The target is a nuclear transport factor 2 family protein from Pseudoxanthomonas. Its binding site is mainly a helical surface, rich in alanine and leucine and bordered by charged side chains.

Target sequence: MRLPLLLLLCLLLGNCSCSRKPEPQTDVSATATLPAASERDAQTEDRAALARRQALDAQQQAGLLEAAGALHAYLGDLASGRLDQANARWVGGRPAPVPDDAALRALGPHSMRINTEAPEPLDPDEYPWRSLEIPVRLQASDAQGHVQAWSGWYRLRRKVGNDGWELSSASVRPQLD

The binder is a 70-residue miniprotein that meets this surface with its first and third helices.

Starting sequence: SEELEFQAKMFKKLVDMTKNEKIRAEFQKLYDEFMEVKDNVQSDDDELRAIEIFQKGLKGYQEYLNNGFQ

The predicted pose of the binder on its target:
Amino acid sequence: MRLPLLLLLCLLLGNCSCSRKPEPQTDVSATATLPAASERDAQTEDRAALARRQALDAQQQAGLLEAAGALHAYLGDLASGRLDQANARWVGGRPAPVPDDAALRALGPHSMRINTEAPEPLDPDEYPWRSLEIPVRLQASDAQGHVQAWSGWYRLRRKVGNDGWELSSASVRPQLD
Amino acid sequence: SEELEFQAKMFKKLVDMTKNEKIRAEFQKLYDEFMEVKDNVQSDDDELRAIEIFQKGLKGYQEYLNNGFQ
């Protein structure tokens, strides 16, 4: 289920005109007995619904951060020369054939500054998202200390059983800018 | 609740994944505050307060990653 944020903002603007009903009746206590009980039940249900929605959004955000952290760990393994650990993070235990990050891996980076951008869903109809593309901008150094900029993306998929993320594909190329 | 137990597990994972010692200590303090509220939940407002602390931790971890650490 996708809800555009712009629609929520438009609804907030409509609340400013509620002050047009200045004085229908000042004594509402005579008619408030049944509505007051109903209003408390509605407020309790509204708070429970809010808690459920916020828990789901927090689960979504936590999953996205877990995926970004897993990507940072993969790139750290590459920069540390731990290629067996890096390969194990891929679906099937080996890097995707193409598109890929083979040129970055062939560089043999010794250190890396990693910037990840907001993950994008590959299947937005499923929530929380289970398949992501994460744009990256990297500064990678070779064994001689020469630093080169790289950019592209990695795709990650939630593991079966909701325990972690694994890499499914990549497209990472040198960046002149 | 099942949701809060998941959040506790995830929050701990994010704390443990933080390599910078000073930043990890700050996240640990937030995690400890989250656990105090979570273990004493008596109302929906308590649950919302626990979720707020967790969301604050998530925002901090996002900022940590955005600084290019690794």
């Amino acid at each position: 289920m996708r809800l555009p944020l712009l629609l929520l903002l438009c609804l907030l603007l409509g609340n400013c005109s509620c002050s047009r009903k200045p004085e229908p009746q000042t004594d509402v206590s005579a008619t408030a007995t049944l509505p007051a009980a109903s209003e408390r039940d509605a407020q309790t249900e509204d708070r429970a619904a809010l808690a459920r929605r916020q828990a789901l959004d927090a689960q979504q955000q936590a999953g996205l951060l877990e995926a970004a952290g897993a990507l940072h760990a993969y790139l750290g393994d590459l920069a540390s020369g731990r290629l067996d650990q890096a390969n194990a993070r891929w679906v099937g235990g080996r890097p995707a054939p193409v598109p890929d990050d083979a040129a970055l891996r062939a560089l043999g980076p010794h250190s890396m500054r990693i910037n990840t951008e907001a993950p994008e869903p590959l299947d937005p109809d499923e929530y929380p998202w289970r398949s992501l593309e994460i744009p990256v901008r990297l500064q990678a150094s070779d064994a001689q200390g020469h630093v080169q900029a790289w950019s592209g993306w990695y795709r990650l998929r939630r593991k079966v059983g909701n325990d972690g993320w694994e890499l499914s594909s990549a497209s990472v190329r040198p960046q002149l800018d | 609740s099942e949701e809060l137990e998941f959040q506790a597990k995830m929050f701990k994972k994010l704390v443990d994944m933080t390599k910078n010692e000073k930043i990890r200590a700050e996240f640990q303090k937030l995690y400890d505050e989250f656990m105090e509220v979570k273990d004493n939940v008596q109302s929906d407002d308590d649950e919302l307060r626990a979720i707020e602390i967790f969301q604050k931790g998530l925002k901090g971890y996002q900022e940590y990653l955005n600084n290019g650490f690794q």

All structures and binding changes described here are computational predictions, not experimental observations. Each variant is built on the best design so far, called the incumbent, and its mutations are kept only if it ranks higher.

## Variant 1: M10V

Binder Met10, in helix 1, lies against target Ala62 and Glu66. In the prediction, the M10V mutant looks like a step backward. No reliable binding pose emerges, but short, branched valine plausibly cannot reach as far as methionine.

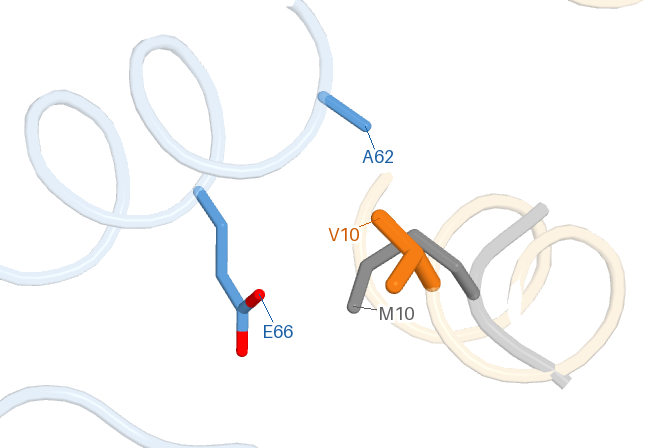
M10V beside target Ala62 and Glu66, with the old side chain gray, the new one orange and target residues blue. The close-ups each come from a single predicted structure, whose polar contacts are dashed; the text follows the consensus of the predictions, so the two can differ.

## Variant 2: F54Y/Y61E/F69I

Binder Phe54 covers target Ala58 and Ala62, Tyr61 rests on target Leu65, and Phe69 grazes target His72. In brief, predicted binding for F54Y/Y61E/F69I is far worse. The binder cannot be placed with confidence. A hydroxyl and a carboxylate may be costly on this nonpolar surface, although no single mutation can be blamed.

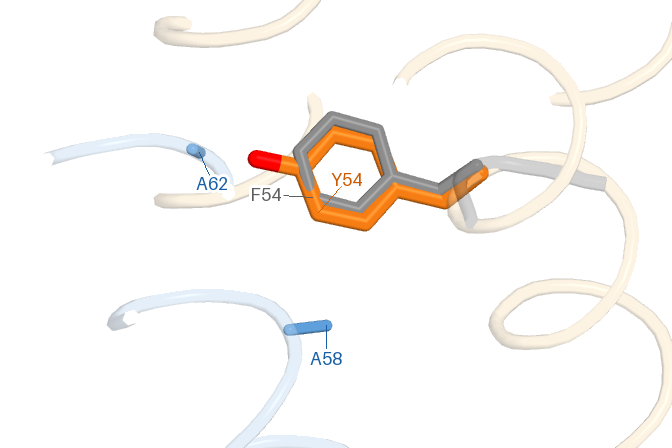
F54Y with target Ala58 and Ala62.

## Variant 3: F69G

Binder Phe69, in the terminal loop, only brushes target His72. Against the target, F69G is predicted to perform far better than the incumbent, and it is carried forward. Glycine makes equally marginal contact, so contacts do not explain the gain. Removing the bulky ring may let the tail settle more comfortably.

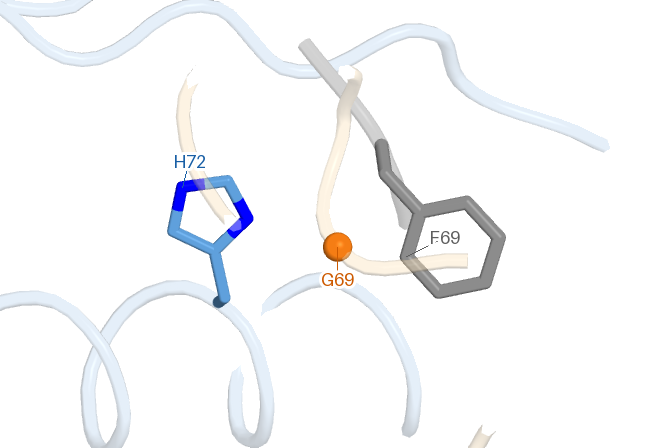
F69G with target His72.

## Variant 4: K13R

Binder Lys13, in helix 1, forms salt bridges with target Glu66 and Asp163. Computation places K13R below the incumbent. Arginine keeps the Glu66 bridge and hydrogen-bonds to the backbone of target Asn162, but loses the Asp163 bridge and approaches target Arg158. The lost ion pair and nearby positive charge probably outweigh the new bond.

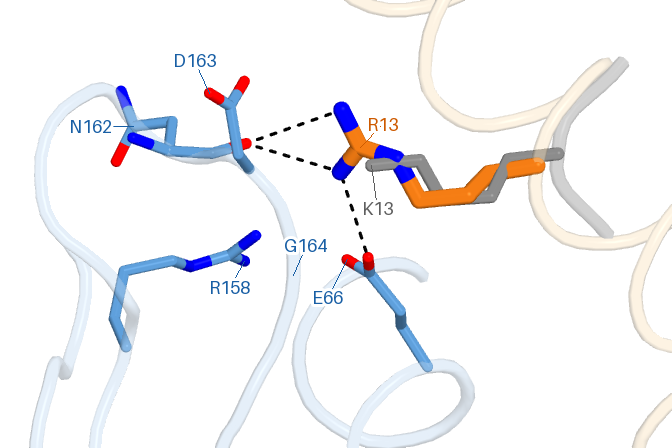
K13R with target Glu66, Arg158, Asn162 and Asp163.

## Variant 5: L14N/M17Q/I51E

Binder Leu14 skims target Leu65 and Glu66, Met17 meets target Gly69, and Ile51 sits among target Arg2, Ala51, Gln54 and Ala55. Under L14N/M17Q/I51E, predicted affinity moves sharply downward. No dependable pose results. Three nonpolar side chains have become polar, and burying them presumably costs favorable interactions with water.

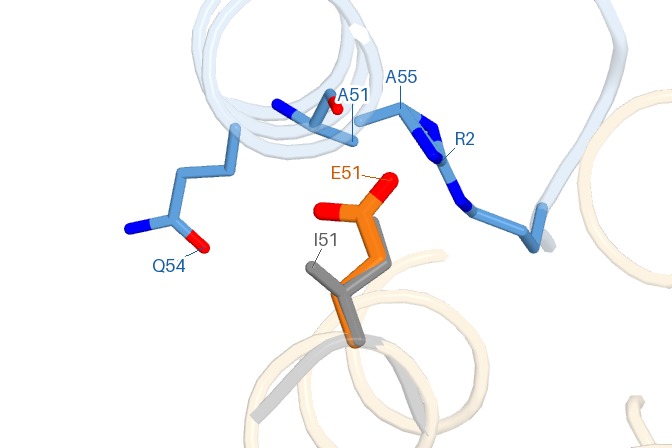
I51E laid onto the earlier pose, with target Arg2, Ala51, Gln54 and Ala55.

## Variant 6: E3Y/Q7D/L48V

Binder Glu3 contacts target Ala55, Gln7 grazes target Ala55 and Ala58, and Leu48 lies on target Leu50 and Ala51. The computed verdict on E3Y/Q7D/L48V is weaker binding. Tyr3 reaches target Ala51 and Ala55, but neither Asp7 nor Val48 holds a lasting contact. The pose shifts and binder Phe54 leaves its two alanines, suggesting that more packing is lost than gained.

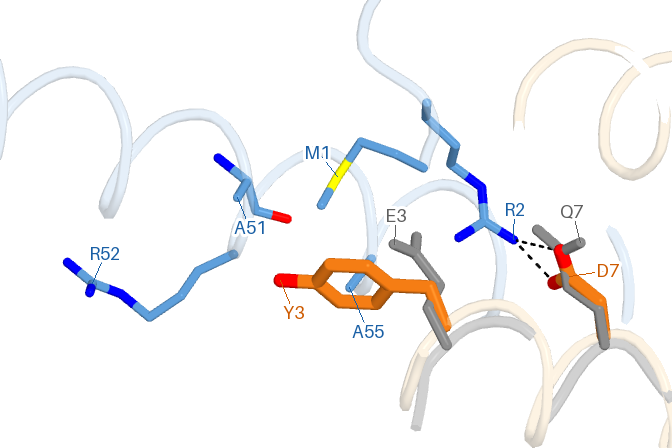
E3Y/Q7D, with the old binder laid onto the new pose, near target Ala51, Arg52 and Ala55.

## Variant 7: E2R/K13T/Q55V

Binder Glu2 has no regular partner, Lys13 pairs with target Glu66 and Asp163, and Gln55 just reaches target Gln54 and Ala58. As modelled, E2R/K13T/Q55V looks like a large step backward. Arg2 stays free, Val55 meets target Gln54, and Thr13 touches target Glu66 without either salt bridge. Losing those bridges may contribute, but the pose also shifts, and binder Lys9 now pairs with Asp163.

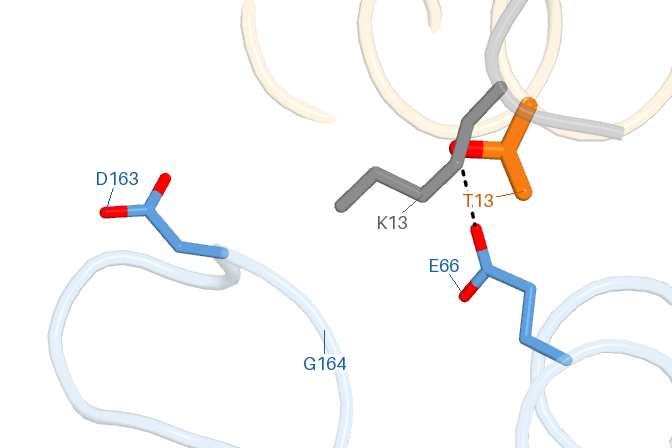
K13T with target Glu66, Asp163 and Gly164.

## Variant 8: E47Y/L48Y/L58A

In binder helix 3, Glu47 touches target Arg2, Leu48 covers target Leu50 and Ala51, and Leu58 nestles among target Ala58, Gln61, Ala62 and Leu65. Put briefly, the prediction for E47Y/L48Y/L58A is much worse. The binder docks differently, with Tyr47 and Tyr48 hydrogen-bonding to the backbones of target Ile114 and Met112, respectively. The new alanine retains only target Leu65. Less bulk at the center and more at one end probably spoil the original fit.

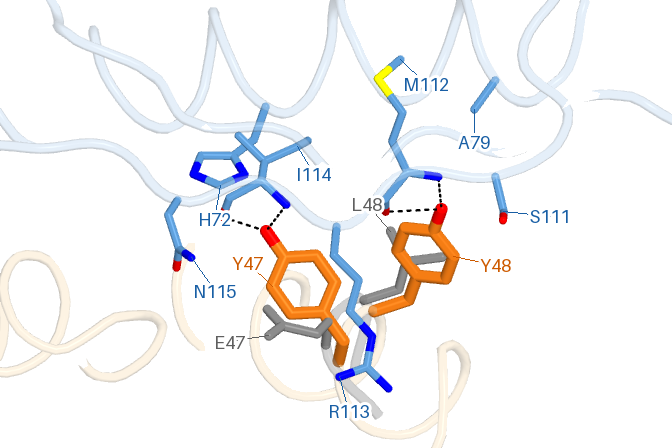
E47Y/L48Y, with the old binder laid onto the new pose, near target Met112, Arg113 and Ile114.

## Variant 9: D44P

Binder Asp44, near the start of helix 3, rests against target Arg47 and Ala48. D44P is expected to perform better against the target than the incumbent, and it joins F69G in the design. Proline keeps both contacts and, in this model, adds target Thr44. Its rigid ring is often tolerated in a helix's first turn, and may steady this end while supplying nonpolar surface.

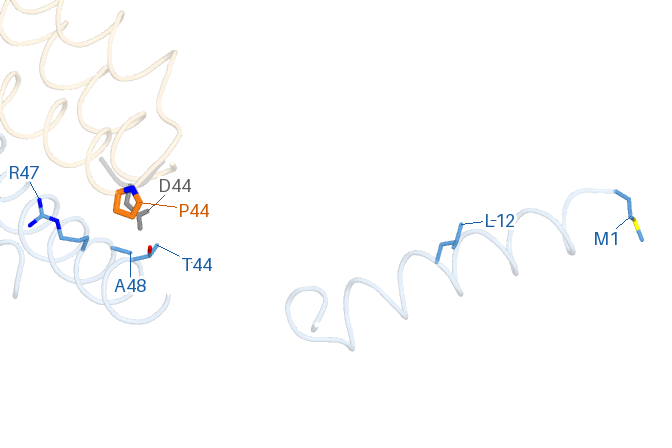
D44P with target Thr44, Arg47 and Ala48.

## Variant 10: L14I

In the incumbent, binder Leu14 leans on target Glu66. The calculation ranks L14I far below the incumbent. Ile14 makes no persistent contact, and binder Lys13, Met17 and Leu58 each lose packing. Although the two side chains are isomers, branching next to the backbone apparently disturbs how helix 1 sits.

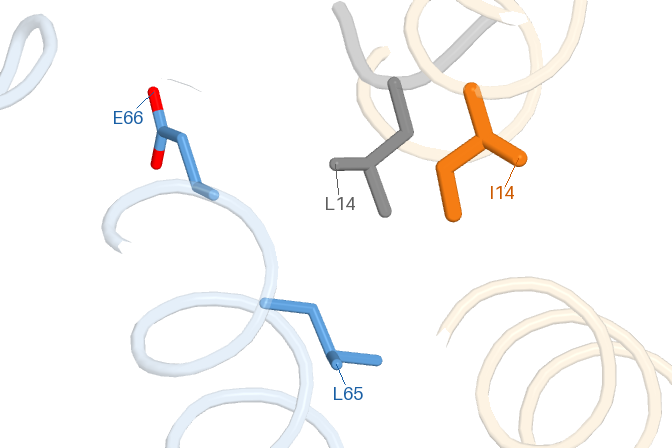
L14I with target Leu65 and Glu66.

## Variant 11: F54V

Binder Phe54 spans target Ala58 and Ala62. Under F54V, modelled affinity declines. Valine scarcely reaches Ala58, and new contacts from binder Gln7 and Leu14 do not appear to compensate. Because alanines project so little, the binder probably has to supply the bulk here.

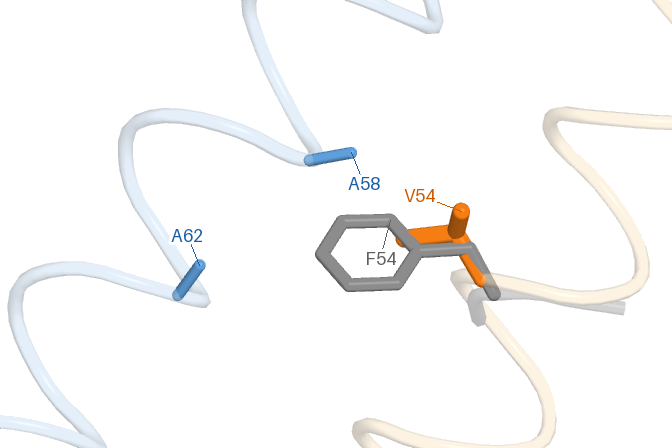
F54V with target Ala58 and Ala62.

## Variant 12: F6T/G57L/Y61F

Binder Phe6 contacts target Gln59, Gly57 has no stable target partner, and Tyr61 touches target Leu65 and Gly69. The predicted verdict on F6T/G57L/Y61F is improved binding, and all three mutations are carried forward. Thr6 keeps Gln59 and Phe61 keeps Leu65. Elsewhere, binder Gln7 gains target Gln59, Leu14 gains target Leu65, and Met10 trades target Glu66 for Gln59. Leu57 stays off the target but may stabilize helix 3, since leucine favors helices more than glycine does. The individual contributions cannot be separated.

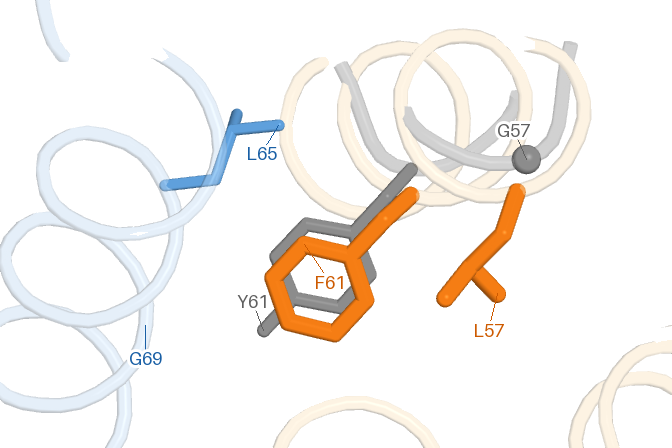
G57L/Y61F with target Leu65 and Gly69.

## Variant 13: M10E

Binder Met10 now lies against target Gln59 and Ala62. The M10E mutant looks like a setback in the model. Glutamate moves to target Glu66, Asp163 and Gly164 as the pose shifts, and binder Lys13 loses its Glu66 salt bridge. An added negative charge is probably unwelcome beside this acidic patch.

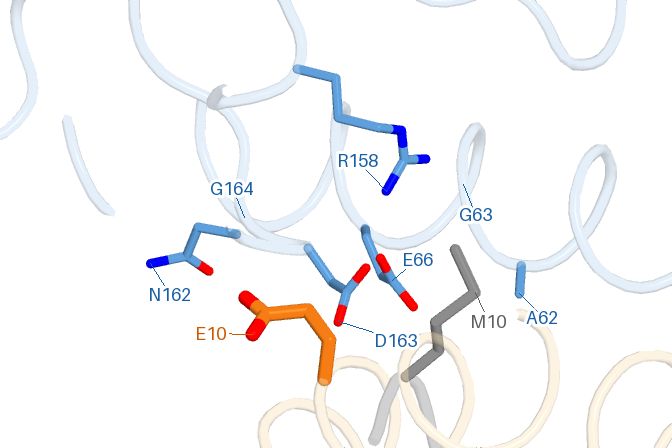
M10E with target Ala62, Glu66, Asp163 and Gly164.

## Variant 14: Q7I

Binder Gln7 rests on target Gln59. In a word, the predicted effect of Q7I is neutral, so the incumbent stays. Isoleucine keeps Gln59 and adds target Ala55, while binder Leu14 loses target Leu65. The gain and loss may cancel.

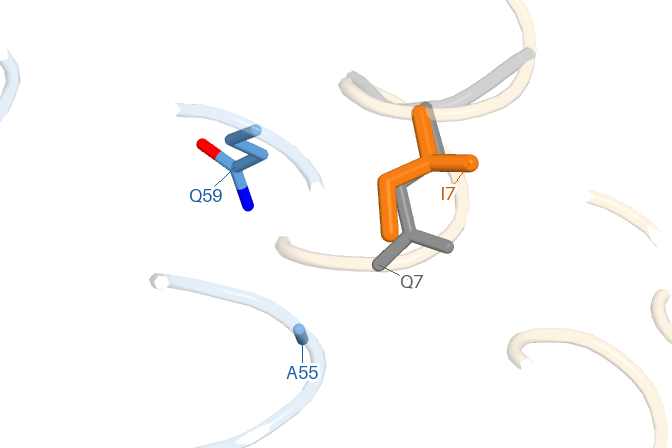
Q7I with target Ala55 and Gln59.

## Variant 15: E36K

Binder Glu36, in helix 2, makes no sustained target contact. E36K is predicted to perform on par with the incumbent and is not kept. Lysine finds no partner either, so the charge reversal is probably too remote to matter.

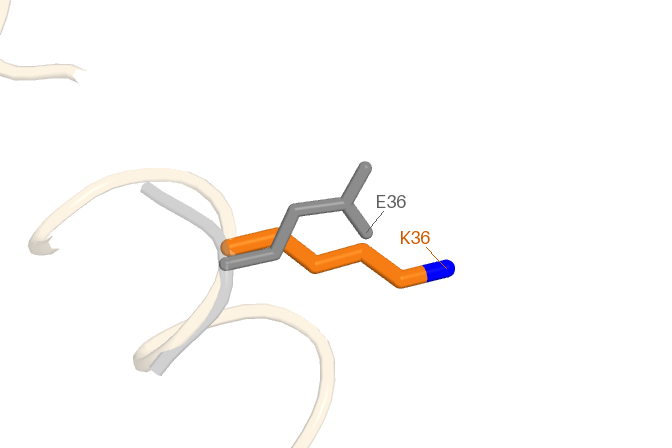
E36K, with no target residue near enough to draw.

## Variant 16: F11H

Binder Phe11 belongs to helix 1 but does not consistently touch the target. Computation puts F11H about level with the incumbent, which stands. Histidine also stays out of the interface, which likely accounts for the tolerance.

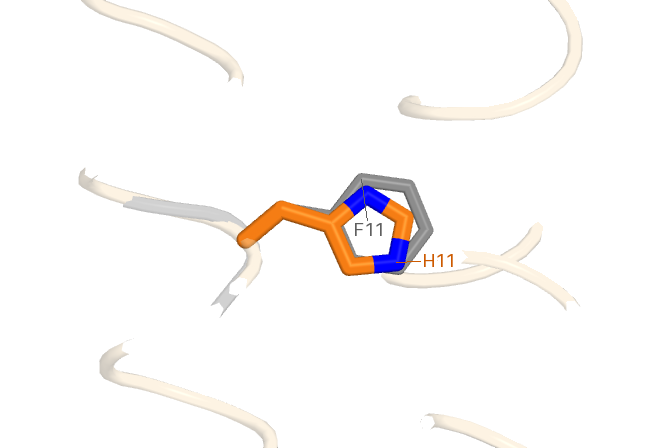
F11H, with no target residue close enough to show.

## Variant 17: M10K/D45E/L58M

Binder Met10 contacts target Gln59 and Ala62, Asp45 pairs with target Arg47, and Leu58 sits among target Ala58, Gln61, Ala62 and Leu65. Under M10K/D45E/L58M, expected affinity falls. Glu45 and Met58 preserve their predecessors' contacts. In a shifted pose, Lys10 forms a salt bridge with target Glu66 and hydrogen-bonds to the backbone of target Asn162, but nears target Arg158, while binder Lys13 loses its packing on Glu66. M10K is the likeliest cause, though it is not tested alone.

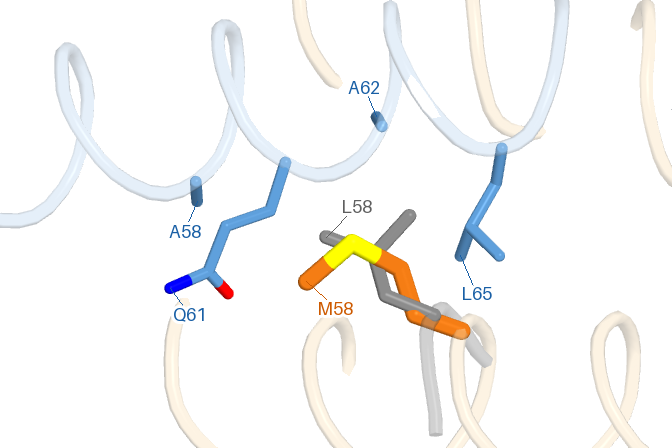
L58M with target Ala58, Gln61, Ala62 and Leu65.

## Variant 18: Q62Y

Binder Gln62, in helix 3, touches target Leu65. The modelled verdict on Q62Y is essentially steady binding, and glutamine is retained. Tyrosine meets the same leucine and gains no other partner, so its larger ring seems to add little.

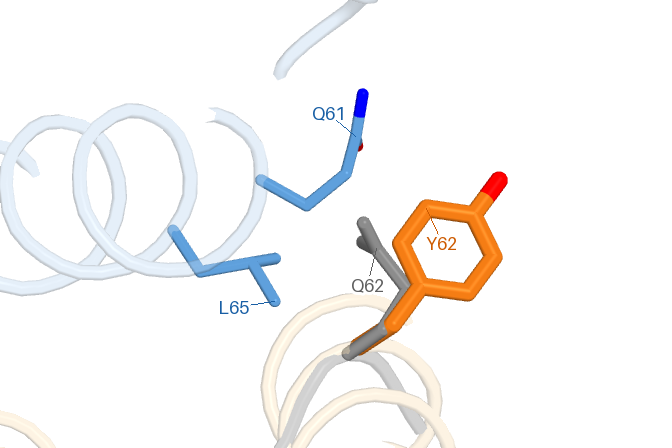
Q62Y with target Gln61 and Leu65.

## The resulting design

The best design is variant 12, which carries F6T/D44P/G57L/Y61F/F69G. It is predicted to bind far better than the start, through a confidently modelled interface.

Final sequence: SEELETQAKMFKKLVDMTKNEKIRAEFQKLYDEFMEVKDNVQSPDDELRAIEIFQKLLKGFQEYLNNGGQ

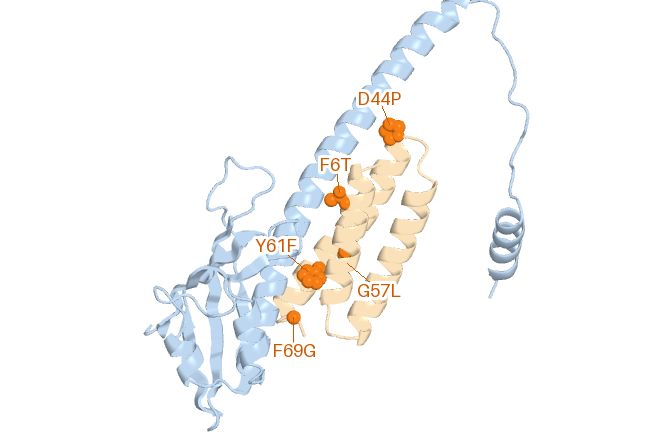
The final complex, with the target pale blue, the binder pale orange and side chains that differ from the start as orange spheres.

## What the target wants

The predictions favor substantial nonpolar side chains along binder helix 3. Leu48 and Ile51 cover the target from Leu50 to Ala55, Phe54 and Leu58 fill the space over target Ala58 and Ala62, and Phe61 meets target Leu65. On helix 1, they favor a long, uncharged methionine at position 10 and leucine over isoleucine at 14. Complementary charges flank this core, with binder Lys13 (preferred to arginine) facing target Glu66 and binder Asp45 facing target Arg47.

At the binder's periphery, the predictions favor Pro44 and Gly69, while Thr6, Leu57 and Phe61 are supported only as a set. The single mutations at binder positions 7, 11, 36 and 62 make little computed difference. The changes to avoid, on this evidence, are shrinking the central side chains, placing either charge at position 10, and making several nonpolar contact residues polar at once.